Substitution analysis of a nanobody designed against a YqcC family protein

The target is a YqcC family protein from Parashewanella: MTQLIQQKLQLIEQMLKKHDLWSAQTPTTEQLSSTTPFAYDVMPFEQWLQFIFIPKIQFLIDSEQALPSSMSISPMAEHVWGQQAQLEPLIELLKATDTLFND

The starting nanobody, numbered sequentially along its chain, is: EVQLVESGGGLVQPGGSLRLSCAASGRTSSIYAMGWFRQAPGKGRELVASIERSNGRTYYPDSVEGRFTISRDNAKRMVYLQMNSLRAEDTAVYYCAAKESEDEFKLDLYWGQGTQVTVSS

Structure prediction before any mutation:
Amino acid sequence: MTQLIQQKLQLIEQMLKKHDLWSAQTPTTEQLSSTTPFAYDVMPFEQWLQFIFIPKIQFLIDSEQALPSSMSISPMAEHVWGQQAQLEPLIELLKATDTLFND
Amino acid sequence: EVQLVESGGGLVQPGGSLRLSCAASGRTSSIYAMGWFRQAPGKGRELVASIERSNGRTYYPDSVEGRFTISRDNAKRMVYLQMNSLRAEDTAVYYCAAKESEDEFKLDLYWGQGTQVTVSS
Repeated sequence: MTQLIQQKLQLIEQMLKKHDLWSAQTPTTEQLSSTTPFAYDVMPFEQWLQFIFIPKIQFLIDSEQALPSSMSISPMAEHVWGQQAQLEPLIELLKATDTLFND
Repeated sequence: EVQLVESGGGLVQPGGSLRLSCAASGRTSSIYAMGWFRQAPGKGRELVASIERSNGRTYYPDSVEGRFTISRDNAKRMVYLQMNSLRAEDTAVYYCAAKESEDEFKLDLYWGQGTQVTVSS
């Protein structure tokens, strides 16, 4: 389980980089600490993946803490990227990631 | 289950204003937050305003801040988007959305059917 999740995080990073969605600019401390109700109220969804999702899941793995027991991040990816055929593999990767957490 | 129905879209000249409405029905007491998204042709959906139920706190991206205002009337189960100083780039279908869960990793939302806003010179 943990090894499979870590592999998914690495693939997500690779896909974001491949499609020029990986940012060199770190969000502000205020954006990183935001408790906004939707994932990307204060940053683009790809930056939420890069700076919020991946680091939090990796931290839970590294600290041997419980992982989320349910996950549904791919519906947002479909809304944000569904009109861009070249990003379909990234959407499918996020669907597989959701499934891995929910199984 | 939550159902959302938008209204108030239309054709407006640049610099004009529109007020969108979103009627919520069903299990509206379980809603954590509401928001407005927009989708221009060939693009993905973009959040333009959100409001938290418990504290009424609002959030806006830079592209609309100062021009758009989200508000809520709990007695009528309504959420509104006041759009001022409209620009051609604001042309899109506008969707009302609701989130039941505070869980940051659960991003499946309830959506309305959308209402068209066209800003044309």

All structures and binding outcomes here are computational predictions, and none has been checked by experiment.

The first mutant, L107P in the binder's CDR3, is expected to weaken binding relative to the starting design, which serves as the reference until a mutant improves on it. L107 packs against target A39, F45, W48, I73 and M76 and forms a main-chain hydrogen bond with target S72. Proline retains only W48 and I73, and binder R45 loses its backbone bonds to target Y40 and H79. The compact ring, which lacks an amide hydrogen, probably compromises both hydrophobic fit and backbone pairing.

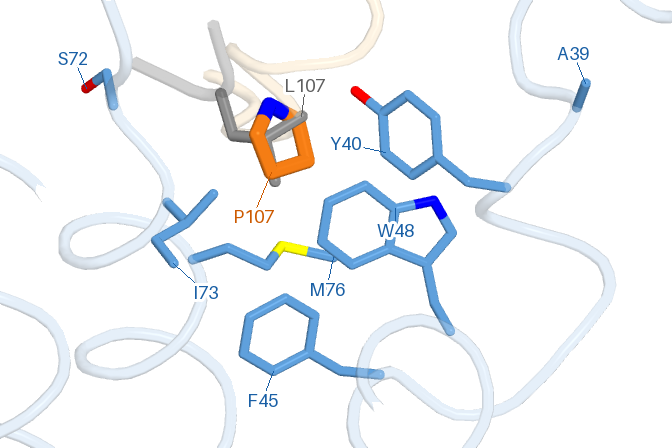
Binder L107P, with the old side chain gray, the new one orange and target residues, including W48, S72 and I73, blue. Throughout, dashed lines are the polar contacts of just the one model drawn; the text goes by what most predictions agree on, which may be fewer bonds.

With Y32A in CDR1 and F105I in CDR3, the nanobody is predicted to bind far more loosely than the reference. Binder Y32 originally rests on target P37, while binder F105 sits among target W48, F53, K56, I57, P68 and M71 and pairs with the S72 backbone. The mutant cannot be placed reliably on the target, and the loss cannot be apportioned between the substitutions.

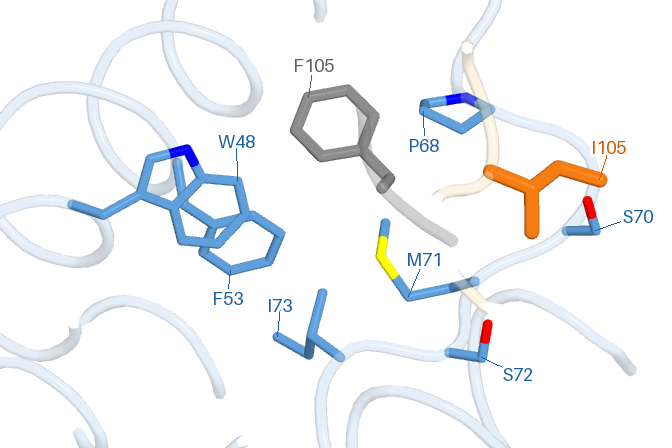
F105I, overlaid on the earlier design's pose, with target W48, F53, P68 and M71.

Together, the CDR2 substitutions R53W and Y59I improve predicted binding, and this mutant becomes the reference. Binder position 53 has no persistent target contact with either side chain. Position 59 shifts its packing from target T36 and P37 to D41, and binder R57 and K99 gain hydrogen bonds to the target backbone at T35 and P37, respectively. The smaller isoleucine may let this target loop settle closer, although neither substitution is tested alone.

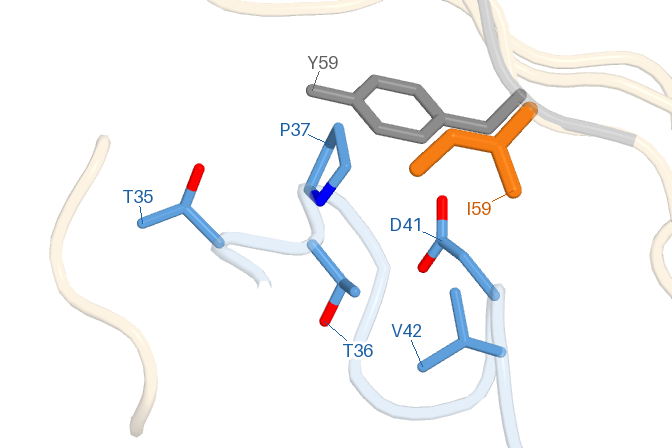
Y59I with target T35, T36, P37, D41 and V42.

Carrying L109A in CDR3, the modelled complex appears less stable than the reference. The leucine lies against target F38 and M76, whereas alanine reaches neither. Binder A97 picks up contact with F38 as binder A33 loses it, and binder L107 gives up a hydrogen bond to target S72. Such rearrangements apparently do not replace the leucine's hydrophobic cover.

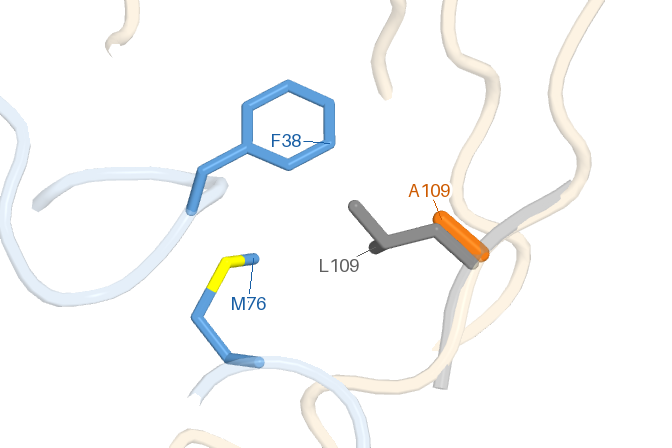
L109A with target F38 and M76.

F105W is expected to leave binding about as it is, so the reference keeps phenylalanine. Tryptophan engages the same target residues, including W48, F53 and M71, and preserves the main-chain bond to S72, while binder E104 stops packing against target K56. The pocket seems to accept a larger aromatic ring without rewarding it.

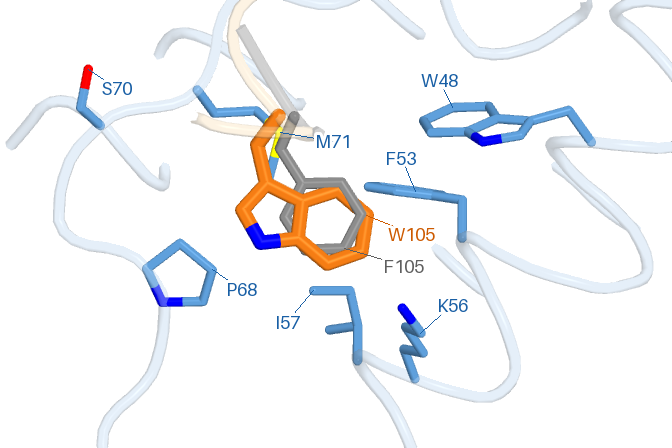
F105W with target W48, F53, K56, I57, P68 and M71.

For A97F, at the base of CDR3, the prediction is a looser binder than the reference. The alanine only grazes target F38, and phenylalanine finds no lasting contact. Binder A33 separates from target P37, binder F37 from target F38, and binder R45 loses its bond to target Y40. The added bulk probably disturbs the neighbors that hold this loop.

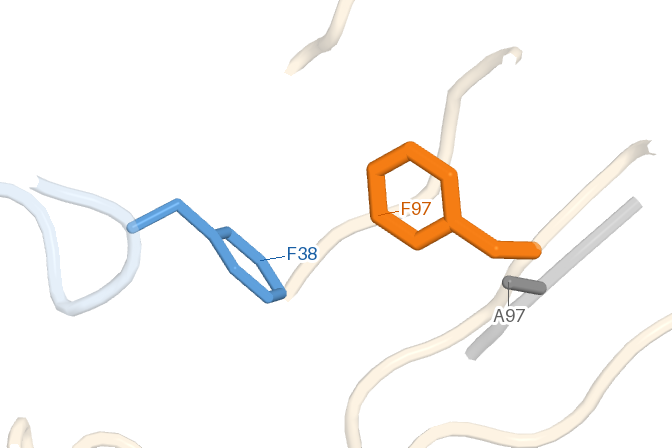
A97F with target F38.

M34V in CDR1 improves computed binding and is carried into the reference. Both methionine and valine make only marginal contact with target F38, and the one change elsewhere is a lost hydrogen bond between binder R57 and target T35. The contacts do not explain the gain.

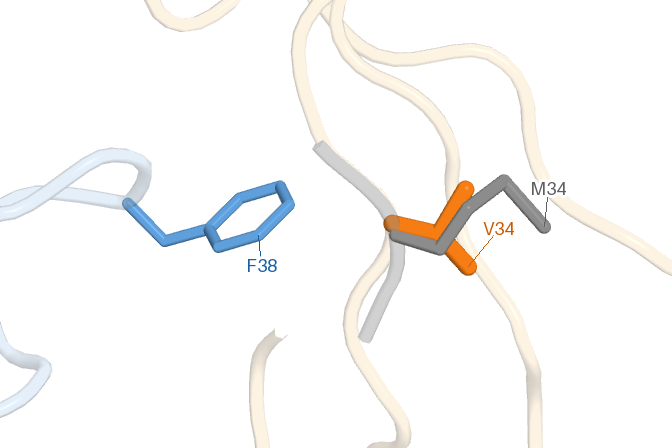
M34V with target F38.

With L107P introduced into this updated background, the modelled complex appears far less stable than the reference. The leucine here contacts target F38, A39, W48, I73 and M76 and bonds to S72 through its backbone. No dependable binding mode emerges for the proline mutant, consistent with L107 anchoring CDR3.

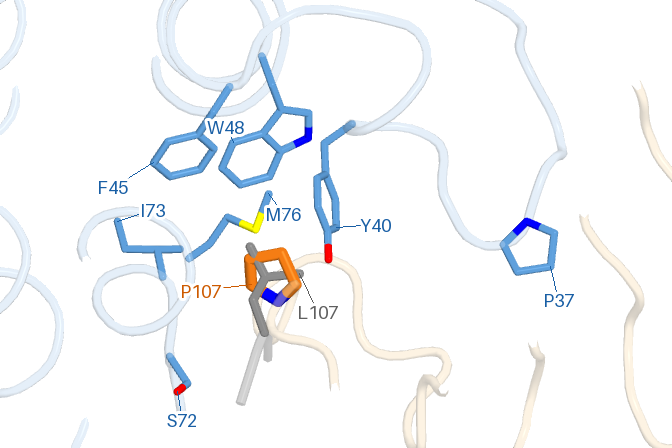
L107P with target F45, W48, S72, I73 and M76.

The pair R57L in CDR2 and F105L in CDR3 is expected to weaken binding. Binder R57 lies against target T35 and hydrogen bonds to its backbone, whereas leucine, with no side-chain donor, merely brushes it. Binder L105 keeps target W48, F53, P68 and the S72 bond but loses K56, I57 and M71, and binder L107 parts from W48. Either the missing polar contact or the underfilled pocket could be responsible.

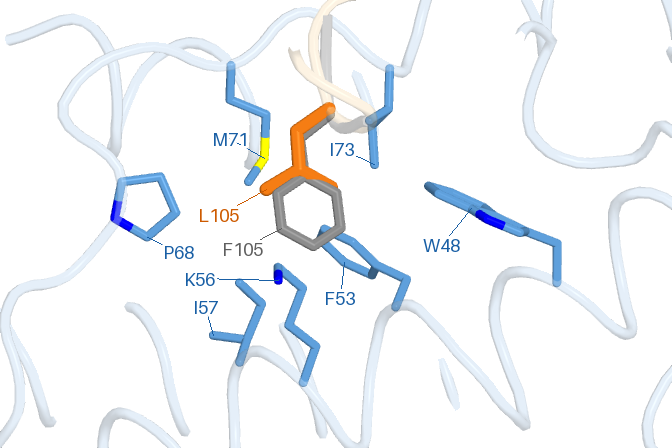
F105L with target W48, F53, K56, I57, P68 and M71.

The Y32L mutant is predicted to be a much looser binder than the reference. Leucine does not maintain the tyrosine's contact with target P37. In the binder framework, F37 loses target Y40 and L47 loses target F38 and Y40, and new contacts, such as binder K99 against P37, do not compensate. Aromatic rings stack favorably on proline, which may be why hydrophobicity alone is insufficient here.

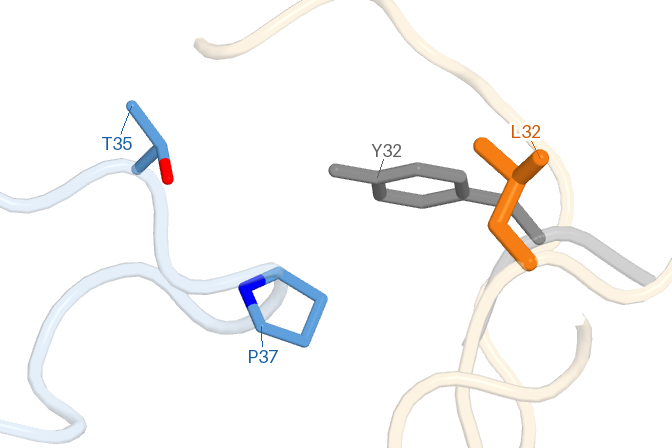
Y32L with target T35 and P37.

G35L in CDR1 greatly weakens predicted binding. The glycine lies at the edge of contact with target F38, while leucine reaches target Y40. Binder F37 loses both F38 and Y40 and meets target M76 instead, and binder A33 loses target P37. The new side chain appears to intrude on space that the target loop needs.

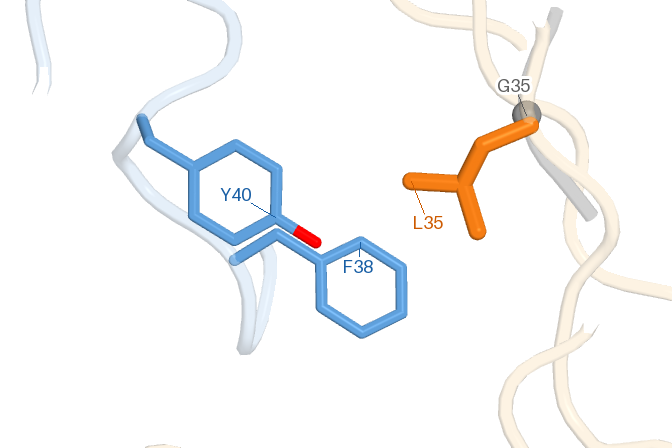
G35L with target F38 and Y40.

Carrying the smaller substitution G35A, the computed complex appears less stable than the reference. The methyl group packs against target F38 and binder F37 gains target M76, with nothing lost, so the contacts alone do not account for the result. The milder penalty than with leucine suggests crowding that grows with side-chain size.

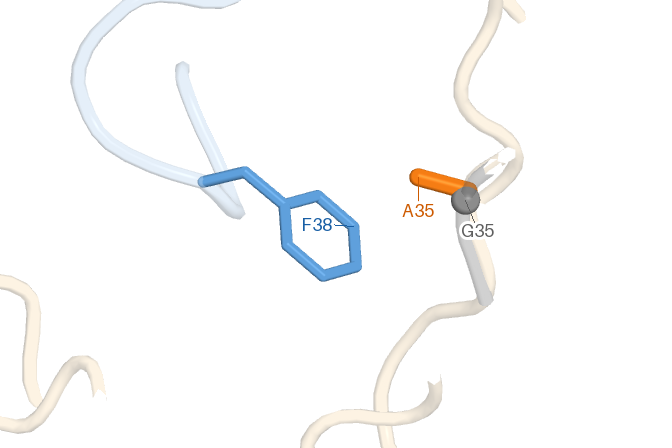
G35A with target F38.

S50T in CDR2 is expected to improve binding, and the mutant becomes the reference. Threonine preserves the serine's hydrogen bond to target D41 and its contact with F38, and adds packing against P37. Its extra methyl group plausibly fills a small gap beside the proline while the hydroxyl continues to serve the carboxylate.

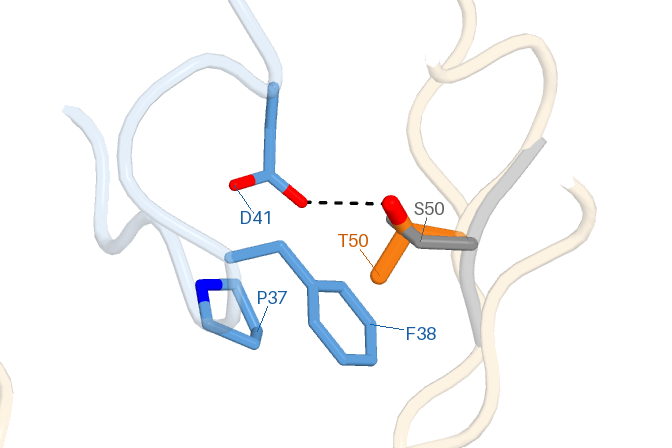
S50T with target P37, F38 and D41.

On the T50 background, L107P is predicted to give a far looser binder than the reference. The leucine again occupies the hydrophobic site around target W48, I73 and M76, with its backbone bonded to S72. The mutant has no reliable placement, so the improvement in CDR2 evidently does not make this anchor dispensable.

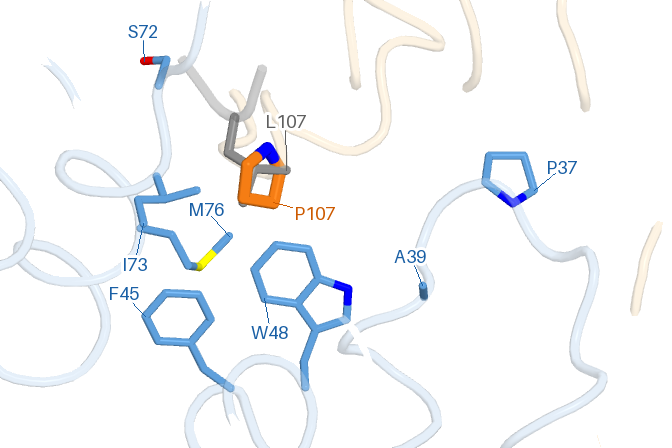
L107P with target A39, F45, W48, S72, I73 and M76.

Y32D sharply weakens modelled binding. Aspartate makes no stable contact where tyrosine met target P37. Binder K99 exchanges its hydrogen bond to the P37 backbone for simple packing, binder L107 loses a bond to target S72, and binder L109 loses target M76. As with Y32L, removal of the aromatic ring is the likely cause.

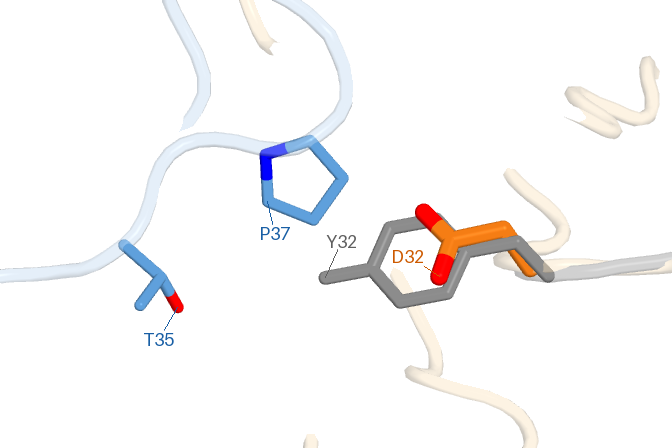
Y32D with target T35 and P37.

Carrying F105M, the predicted complex appears far less stable than the reference. Methionine retains target F53 and K56 but loses W48, I57, P68, M71 and the main-chain bond to S72. Given that tryptophan is tolerated, the pocket seems to require a broad, rigid ring that a flexible chain cannot imitate.

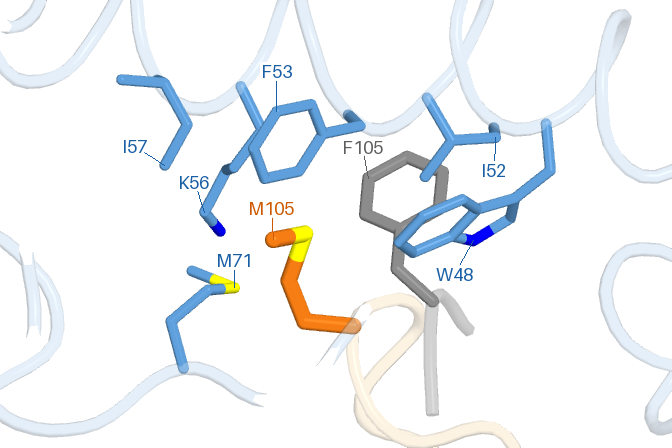
F105M, with the old binder overlaid on the new pose, near target W48, F53, K56 and M71.

L107I is expected to weaken binding severely. Leucine spans target F38, A39, W48, I73 and M76, but the isoleucine mutant yields no trustworthy arrangement from which to read contacts. Because the two residues are isomers, shape is the probable issue: branching next to the backbone may fit the site poorly or strain the pairing with target S72.

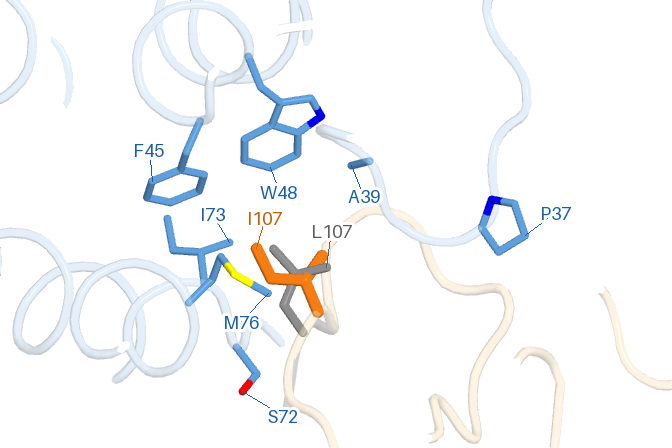
L107I with target A39, F45, W48, S72, I73 and M76.

With A33K in CDR1 and E104I in CDR3, the nanobody is computed to bind much more loosely than the reference. Binder K33 keeps the alanine's contact with target F38 and gains a salt bridge to D41, but loses P37. Binder I104 forfeits the glutamate's packing and salt bridge with target K56 and only skims W48 and I52. Binder R45 and L47 also lose their hold on target Y40. Crowding at the loop and the lost charge pair may both contribute, but their effects are not separated.

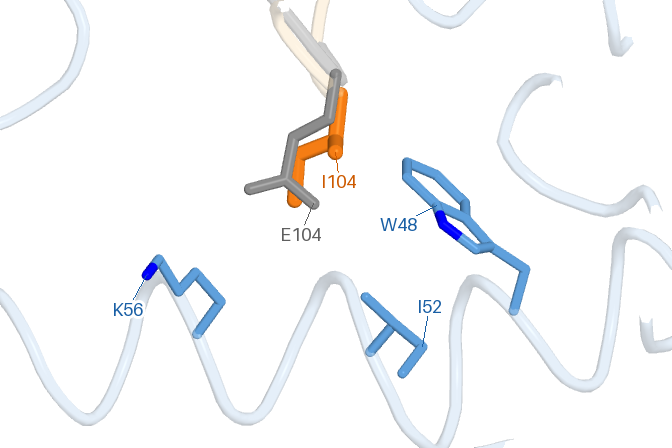
E104I with target W48, I52 and K56.

The best design carries M34V, S50T, R53W and Y59I. It is predicted to bind far better than the starting nanobody, with a confidently modelled interface, and its sequence is: EVQLVESGGGLVQPGGSLRLSCAASGRTSSIYAVGWFRQAPGKGRELVATIEWSNGRTIYPDSVEGRFTISRDNAKRMVYLQMNSLRAEDTAVYYCAAKESEDEFKLDLYWGQGTQVTVSS

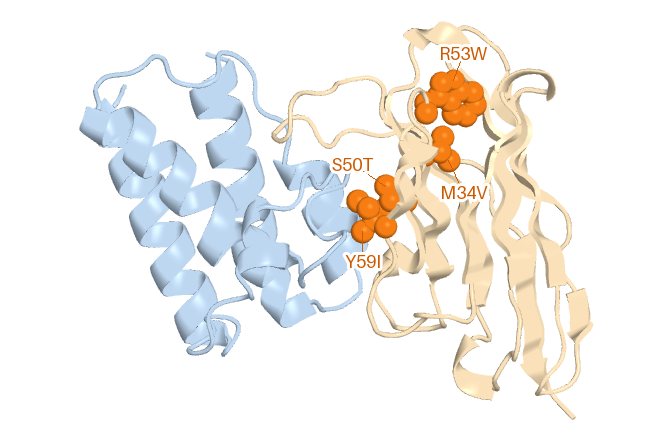
The whole final complex, with the target pale blue, the binder pale orange and the substituted side chains as orange spheres.

Overall, the predictions favor a binder whose CDR3 fills the target's adjoining hydrophobic sites while pairing with the backbone of target S72. Binder position 105 calls for an aromatic residue, phenylalanine or tryptophan, against target W48, F53 and M71. Leucine is favored at binder position 107, beside target I73 and M76, and at 109, over target F38 and M76. Binder E104 is worth retaining opposite target K56, although that evidence comes from a double mutant.

Along the target loop from T35 to D41, the predictions favor binder tyrosine at 32, threonine at 50, glycine at 35 and alanine at 97. V34 and the W53 and I59 pair are also preferred, for less certain reasons. Binder framework residues F37, R45 and L47 meet this loop too, and several mutants predicted to be weaker lose some of those contacts. The substitutions to avoid are proline or isoleucine at 107, nonaromatic residues at 32 and 105, truncation at 109, and added bulk at 35 or 97.